# Reading a binder interface on a LytTR-family response regulator

## The surface under the binder

The binder covers a greasy, aromatic-rich helix on the target, the loop that follows it, and the strand beyond. The target is a two component transcriptional regulator of the LytTR family, from Sharpea. The binder is a small protein of five helices.

Target sequence: MKIALLDDNIDYHHILNNMINDVLKSEDLTYTIDCFSDTESFMNKYDQYDVVFLDVELGAENGINIAKKITQSDIIFVSSHKNYVFHAFHVAPFSYILKQDETQARSEIKRYIAYYKHMHQTITIQNQDILLSHISYFSQYEHDRITHLHSKEIIEKGKTLKEISALLPQYFIQINRSEIINMYHVENVKKDIVLMDDGTQLYASRRREKFLMKAFIEMLENKL

Starting binder: SKEEKKIYLGILRKLIEKFFKGKIDPEKLDKFIESLQDLSDEEIDKKLEDFLKEVLGKEEAEKFFDFMIKELGGSGDINSVLRRHQRIQVAVN

Val85, Phe86 and Phe89 form the greasy centre of the target's surface. Around them sit polar neighbours: Lys82, His87 and His90 on one side, Glu108 and Arg111 on the other. In the starting design, the binder's helices 1, 3 and 4 cover the centre, while helix 5 reaches toward the target's Leu220. Structures and outcomes alike are computed: a model predicts each complex, and its score for the interface stands in for a measurement of binding.

Each round mutates the best design so far.

## Helix 4 and the loop after it

The first round pairs helix 1 with the loop after helix 4. With p.Tyr8Gln + p.Leu72Ile, binding is predicted to improve. Tyr8 lies on the target's Phe89 and His90; Gln8 instead touches Phe86 and hydrogen-bonds to His87. Leu72 touches Phe89, while Ile72 reaches Val85, Phe89, Pro93, Ser95 and Tyr96. A greasy side chain plausibly suits that pocket, but the two mutations share the credit. Both are carried forward.

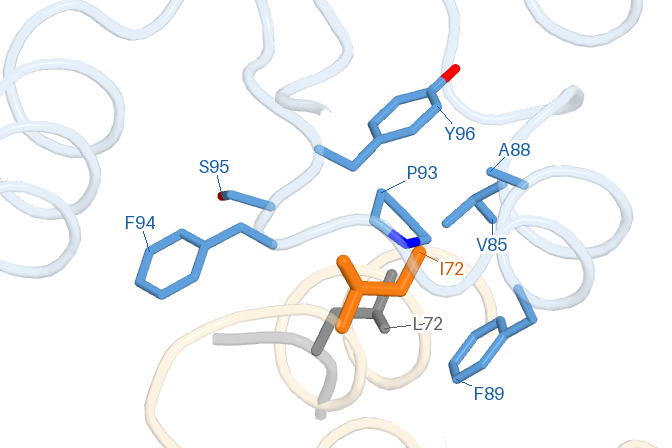
Close-up of p.Leu72Ile, old side chain gray and new one orange, among the target's Val85, Phe89, Pro93 and Tyr96 in blue. The close-ups each come from a single predicted structure, whose polar contacts are dashed; some don't hold up in repeat predictions, and the text doesn't count them.

Consider p.Met68Trp + p.Gln86Met, which is predicted to worsen binding. Met68, on helix 4, touches the target's Val85, Phe86 and Phe89. Trp68 keeps Val85 but exchanges both phenylalanines for Tyr84 and Tyr96, and its side chain hydrogen-bonds to the backbone of Lys82. Tryptophan may simply be too large here. Residue 86, on helix 5, has no steady contact before or after. The best design so far stands.

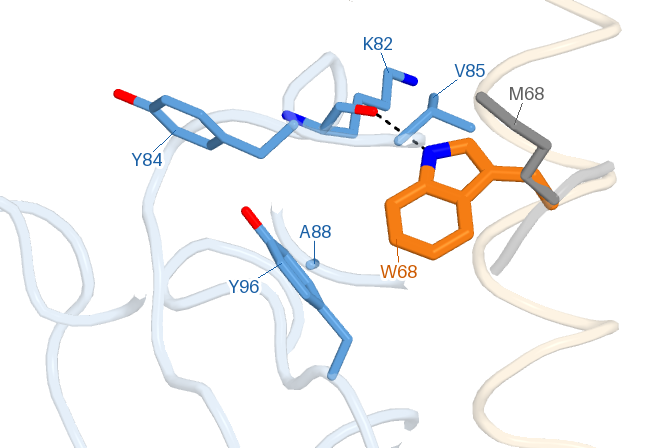
Close-up of p.Met68Trp, with the old binder laid onto the new pose, near the target's Lys82, Tyr84, Val85 and Tyr96.

Carrying p.Leu15Phe + p.Glu71Val, the binder forms a modelled interaction with the target that about matches that of the best design so far. Residue 15 on helix 1 and residue 71 on helix 4 both touch the target's Phe89, and both still do after mutation. Phe89 probably accepts either greasy side chain at 15, though opposite effects could be cancelling. Neither mutation is kept.

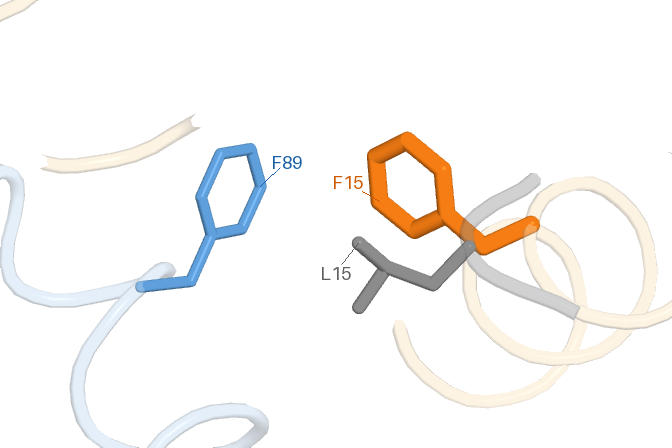
Close-up of p.Leu15Phe beside the target's Phe89.

Affinity of the binder for the target following p.Gly73Ser is predicted to be maintained, with the best design so far as reference. Gly73, in the loop, only comes near the target's Phe94, Ser95, Glu108 and Arg111. Ser73 adds a side-chain hydrogen bond to Glu108, and its backbone bonds to Arg111 and Asn222. These contacts don't explain the lack of gain; perhaps the polar groups give up as much to water as they win. Glycine stays.

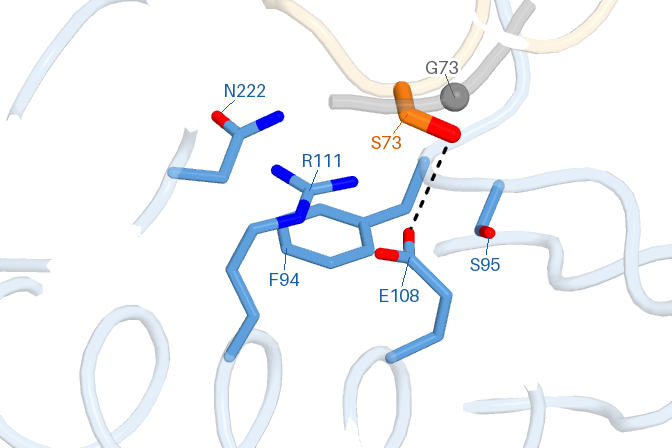
Close-up of p.Gly73Ser near the target's Ser95, Glu108, Arg111 and Asn222.

## The first helix and the greasy centre

The p.Glu4Lys + p.Asp77Pro variant is expected to lose affinity for the target. Glu4, on helix 1, touches the target's His90, and Lys4 holds nothing steadily. Asp77, in the loop before helix 5, has no steady contact, whereas Pro77 touches Leu220. Elsewhere, Gln8 and the backbone of Asp41 lose their hydrogen bonds to His87. Proline's stiffness may disturb the loop, but the pair can't be separated. Both mutations are dropped.

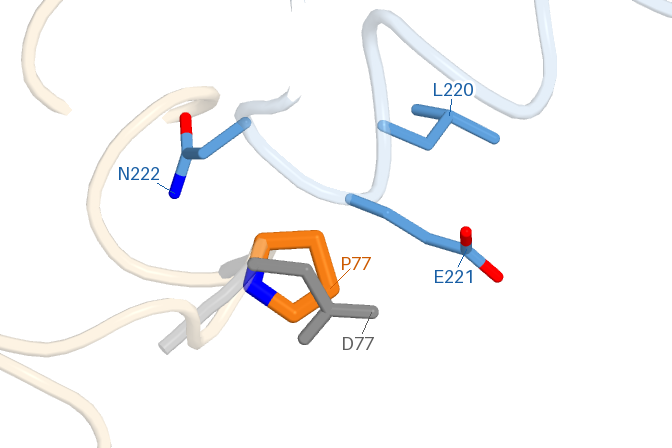
Close-up of p.Asp77Pro, with the old binder laid onto the new pose, near the target's Leu220, Glu221 and Asn222.

With p.Leu12Ile, binding is predicted to weaken. Leu12, on helix 1, rests against the target's Phe86; Ile12 touches His90 instead. Gln8 also gives up Phe86 and its bond to His87, moving onto His90. The two side chains are equally greasy but differently shaped, and the new shape probably suits Phe86 less well. Leucine stays.

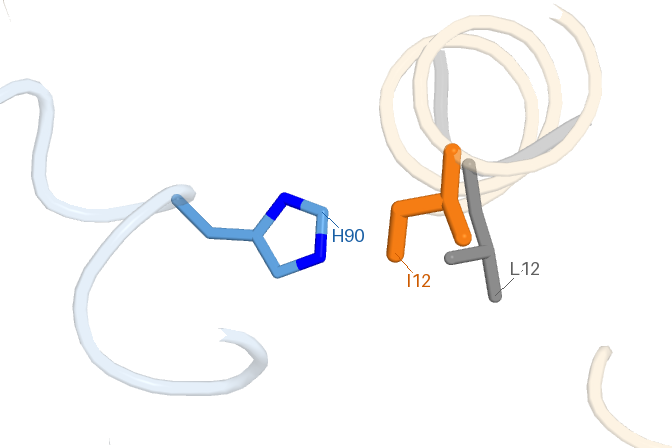
Close-up of p.Leu12Ile, with the old binder laid onto the new pose, beside the target's His90.

Consider p.Phe65Thr + p.Gly73Phe, which is predicted to worsen binding by a large margin. Phe65, on helix 4, covers the target's Lys82 and Asn83, and Gly73 sits lightly in the loop. The model can't place the mutated binder reliably, so the new contacts can't be read. Losing a large aromatic at 65 or forcing one in at 73 might each be to blame. The best design so far is unchanged.

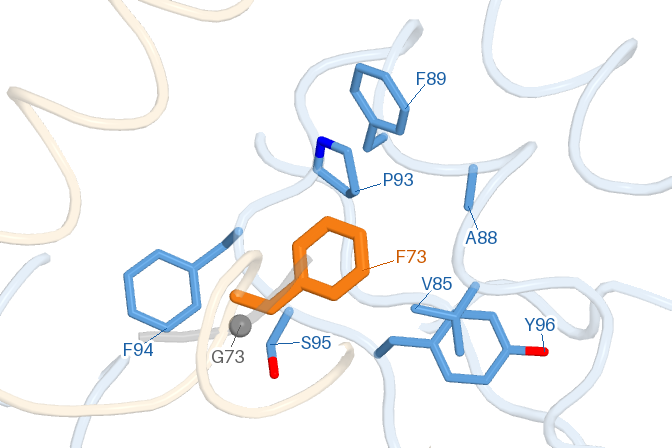
Close-up of p.Gly73Phe near the target's Phe89, Pro93, Phe94 and Tyr96.

## The polar rim

Carrying p.Glu62Asp, the binder forms a predicted interaction with the target that about matches that of the best design so far. Glu62, on helix 4, makes a salt bridge with the target's Lys82; the shorter Asp62 only comes near it. Asp66, one turn along, also pairs with Lys82 and may cover for the loss. The mutation isn't adopted.

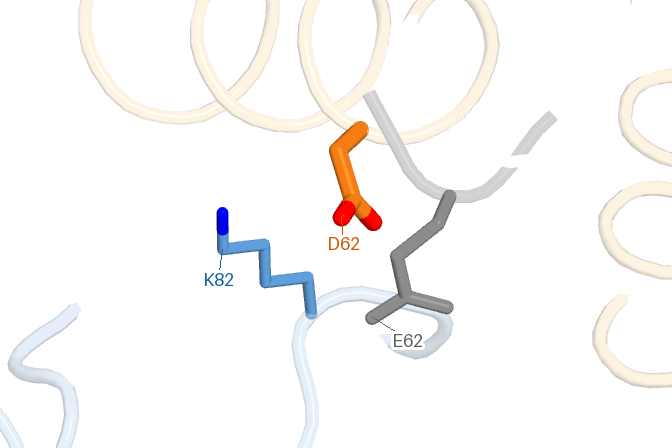
Close-up of p.Glu62Asp beside the target's Lys82.

Affinity of the binder for the target following p.Ile44Asp + p.Val90Ile, with the best design so far as reference, is predicted to decrease. Ile44, on helix 3, touches the target's Phe86 and His87, and Asp44 keeps only His87. Residue 90, on helix 5, has no steady contact in either form. A charge is likely a poor substitute for a greasy side chain next to Phe86. Neither mutation is kept.

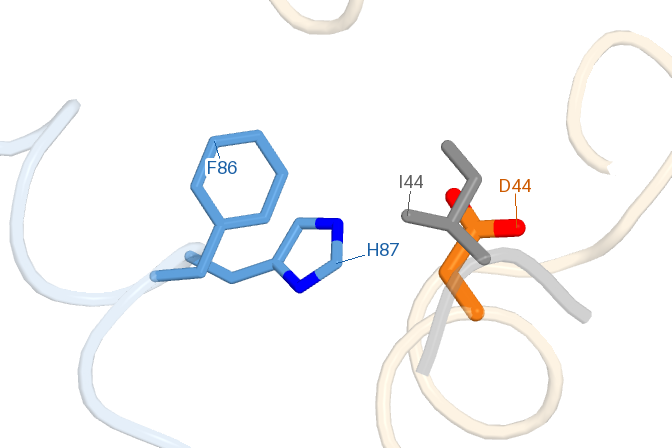
Close-up of p.Ile44Asp beside the target's Phe86 and His87.

The p.Gly74Arg variant is predicted to gain affinity for the target. Gly74, in the loop, merely comes near the target's Glu108 and Arg111. Arg74 forms a salt bridge with Glu108, and its side chain hydrogen-bonds to the backbone of Glu221. It also lies against Arg111, a like charge, which the attraction to Glu108 presumably outweighs. This mutation came alone, so the predicted gain is its own, and it is carried forward.

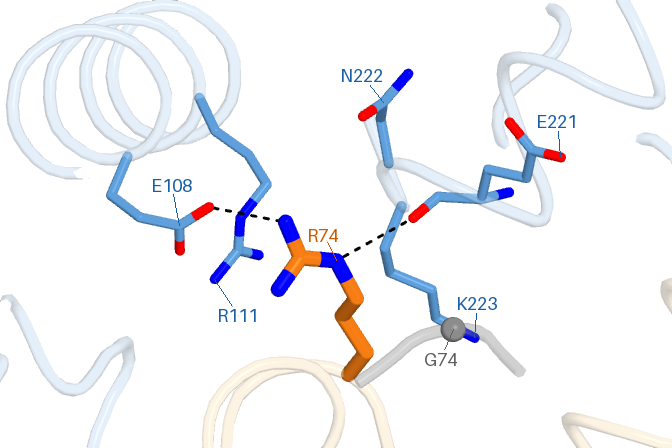
Close-up of p.Gly74Arg, with the old binder laid onto the new pose, near the target's Glu108, Arg111 and Glu221.

## The loop and the last helix

With p.Gly73Asn + p.Ala91Tyr, binding is predicted to weaken. The side chain of Asn73 hydrogen-bonds to the target's Ser95 and to the backbone of Tyr96. Ala91, on helix 5, sits near Met213, Phe216, Ile217 and Leu220, while Tyr91 comes near only Glu187. Meanwhile Arg74 loses its salt bridge with Glu108, perhaps too high a price for the new bonds. Both positions revert.

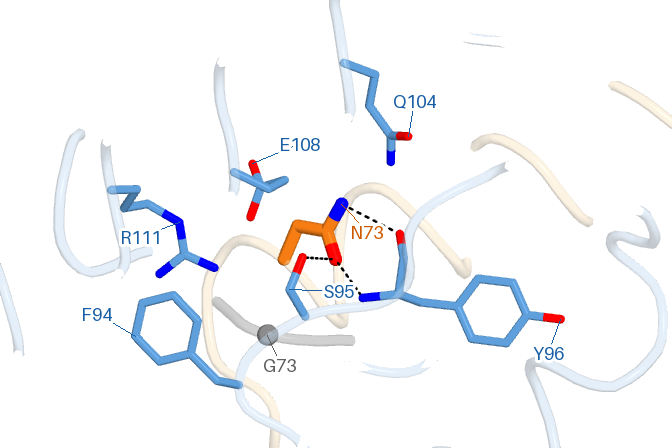
Close-up of p.Gly73Asn, with the old binder laid onto the new pose, near the target's Ser95, Tyr96, Glu108 and Arg111.

Consider p.Leu12Lys + p.Val81Ile, which is predicted to worsen binding severely. Lys12 still touches the target's Phe86, as Leu12 does, and its side chain hydrogen-bonds to that residue's backbone. Residue 81, on helix 5, touches Phe89 in both forms. A likely cost is placing lysine's charge in greasy surroundings, though the pair leaves this unproven. Leu12 and Val81 stay.

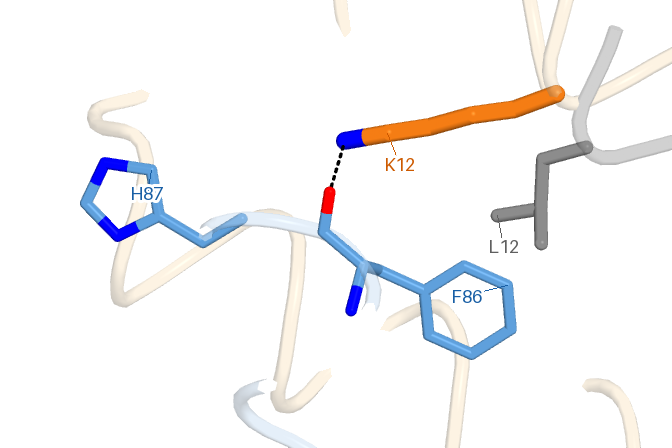
Close-up of p.Leu12Lys beside the target's Phe86 and His87.

Carrying p.Phe65Pro, the binder forms a modelled interaction with the target that is weaker than that of the best design so far. Phe65 touches the target's Lys82 and Asn83; Pro65 touches Lys82 and Phe86. Asp45 and Glu49, on helix 3, also let go of Asn83. Proline fits badly inside a helix, which may explain the wider shift. Phenylalanine stays.

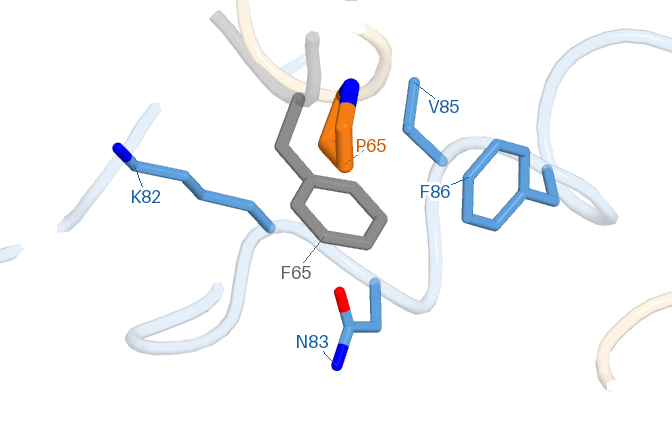
Close-up of p.Phe65Pro near the target's Lys82, Asn83, Val85 and Phe86.

Affinity of the binder for the target following p.Val81Glu + p.Ala91Tyr, with the best design so far as reference, is predicted to be about maintained. Glu81 gives up Val81's contact with the target's Phe89, and Tyr91 finds no steady partner. As the pose shifts, Ile11, Leu15 and Glu71 all move onto Phe89, which may make up for the loss. Neither mutation is adopted.

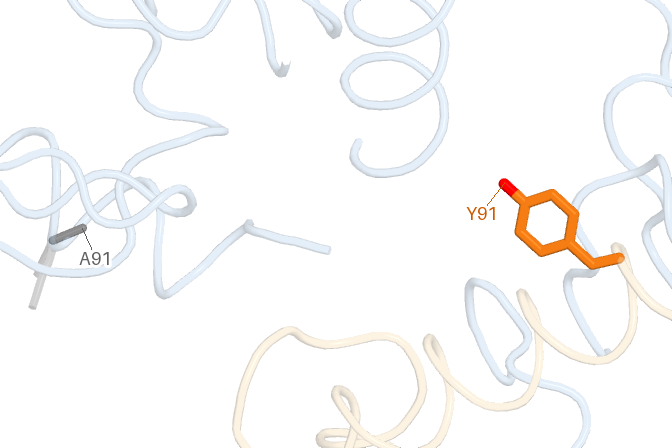
Close-up of p.Ala91Tyr, with the old binder laid onto the new pose and no target residue close enough to be drawn.

## Around His90 and His87

The p.Gln8Glu + p.Met68Leu variant is predicted to gain affinity for the target. Gln8 touches the target's His90 and hydrogen-bonds to it. Glu8 does the same and also touches Phe86. Leu68 keeps Met68's contacts with Val85 and Phe89 and adds Phe86. A negative charge may suit the histidine, which can carry a positive one, but the gain belongs to the pair. Both are carried forward.

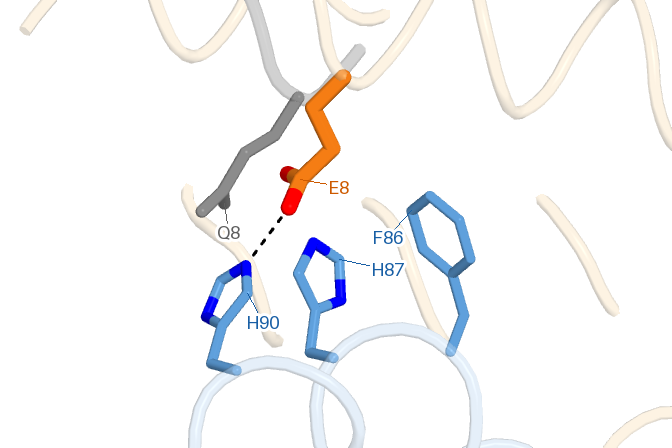
Close-up of p.Gln8Glu beside the target's Phe86, His87 and His90.

With p.Glu8Gln + p.Gly73Asn, binding is predicted to weaken sharply. Gln8 still touches the target's His90 but loses the hydrogen bond and Phe86. Asn73 again bonds to Ser95 and the backbone of Tyr96, and Arg74 again loses its salt bridge with Glu108. Losing charged partners at both sites could account for the drop, without showing which matters more. Glu8 and Gly73 stay.

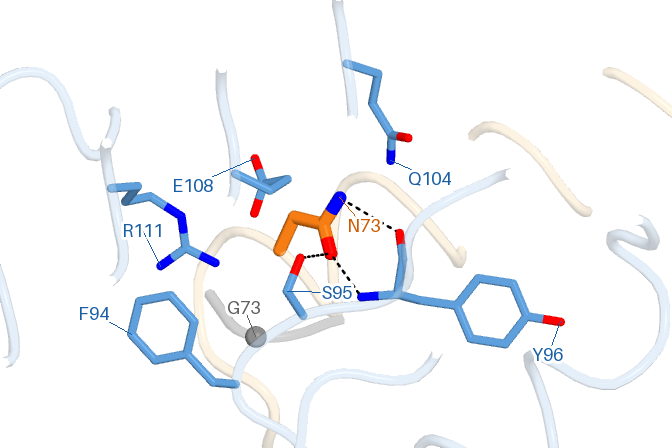
Close-up of p.Gly73Asn, with the old binder laid onto the new pose, near the target's Ser95, Tyr96, Glu108 and Arg111.

Consider p.Asp77Pro + p.Ala91Tyr, which is predicted to worsen binding by a wide margin. Asp77 only comes near the target's Phe89, while Pro77 touches Phe94 and Tyr115. Ala91 touches Ile217, a contact Tyr91 loses. The salt bridge between Arg74 and Glu108 disappears too. A stiff proline in the loop may be upsetting its neighbours, though tyrosine could share the blame. Both are set aside.

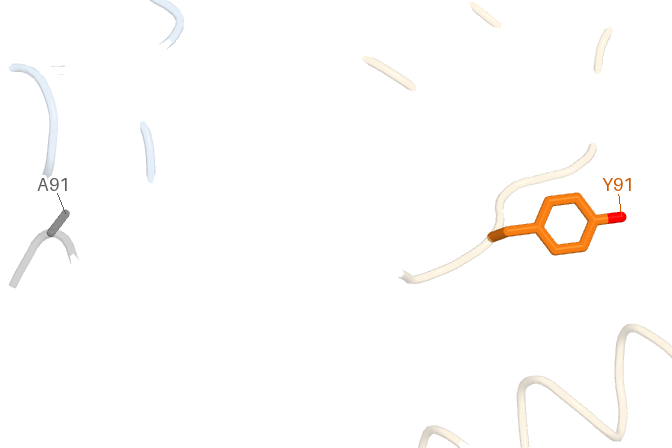
Close-up of p.Ala91Tyr, with the old binder laid onto the new pose and no target residue close enough to be drawn.

Carrying p.Asp45Thr + p.Phe65Tyr, the binder forms a predicted interaction with the target that is weaker than that of the best design so far. Asp45, on helix 3, touches the target's Asn83 and His87 and hydrogen-bonds to His87. Thr45 keeps that bond but not the charge, which may matter beside a histidine. Tyr65 touches Lys82 and Asn83 just as Phe65 does. The pair can't be split, and neither mutation is kept.

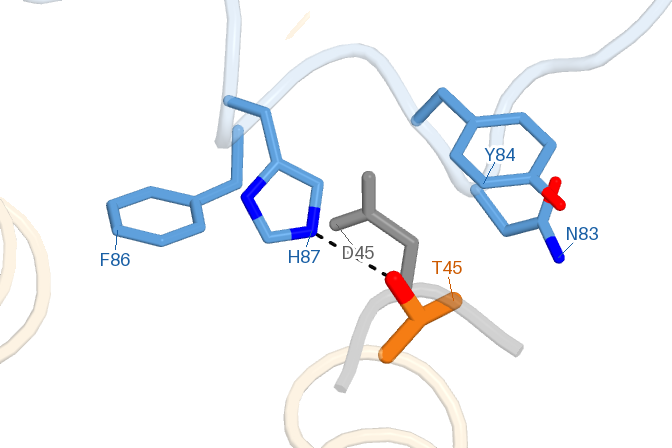
Close-up of p.Asp45Thr near the target's Asn83, Phe86 and His87.

The best design overall is therefore the one carrying Glu8, Leu68, Ile72 and Arg74. Its interface is predicted with confidence and rated far better than the starting one.

Final binder: SKEEKKIELGILRKLIEKFFKGKIDPEKLDKFIESLQDLSDEEIDKKLEDFLKEVLGKEEAEKFFDFLIKEIGRSGDINSVLRRHQRIQVAVN

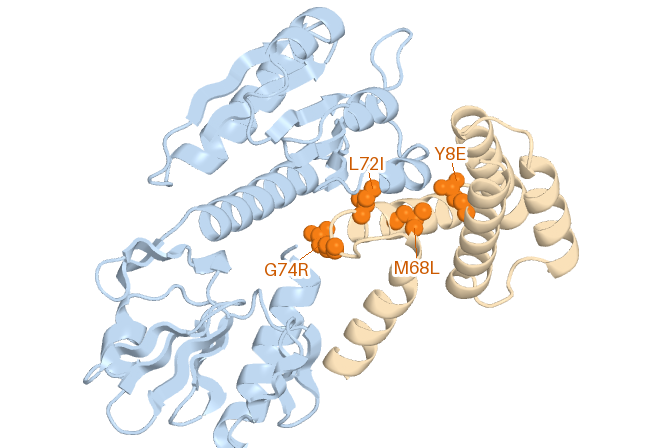
The whole final complex, target pale blue and binder pale orange, with the side chains that differ from the start as orange spheres.

## What this target wants from a binder

The predictions favor a greasy centre with charged groups placed around it. Against the target's Val85, Phe86 and Phe89, they favor Leu12, Leu68 and Ile72. Isoleucine at 12 is predicted to be weaker on its own; lysine there fares much worse, though alongside another mutation. Tryptophan at 68 also looks unfavorable, with the same caution. Ile44 seems better left greasy.

Phe65 should cover Lys82 and Asn83. Proline alone weakens the prediction, and threonine and tyrosine also go with losses, each in a pair.

Around the rim, acids suit the basic side: Glu8 toward His90, Asp45 toward His87, and Glu62 and Asp66 toward Lys82, where shortening Glu62 to aspartate is tolerated. On the other side, Arg74 answers Glu108, the clearest single gain.

Next to it, Gly73 is best left small. Serine is neutral, while asparagine and phenylalanine appear only in losing pairs. New hydrogen bonds there don't guarantee a better interface. Proline at 77 is worth avoiding, since both pairs containing it are predicted to be worse. Tyrosine at 91 never accompanies a gain, but one pair with it holds level, so its own effect remains open.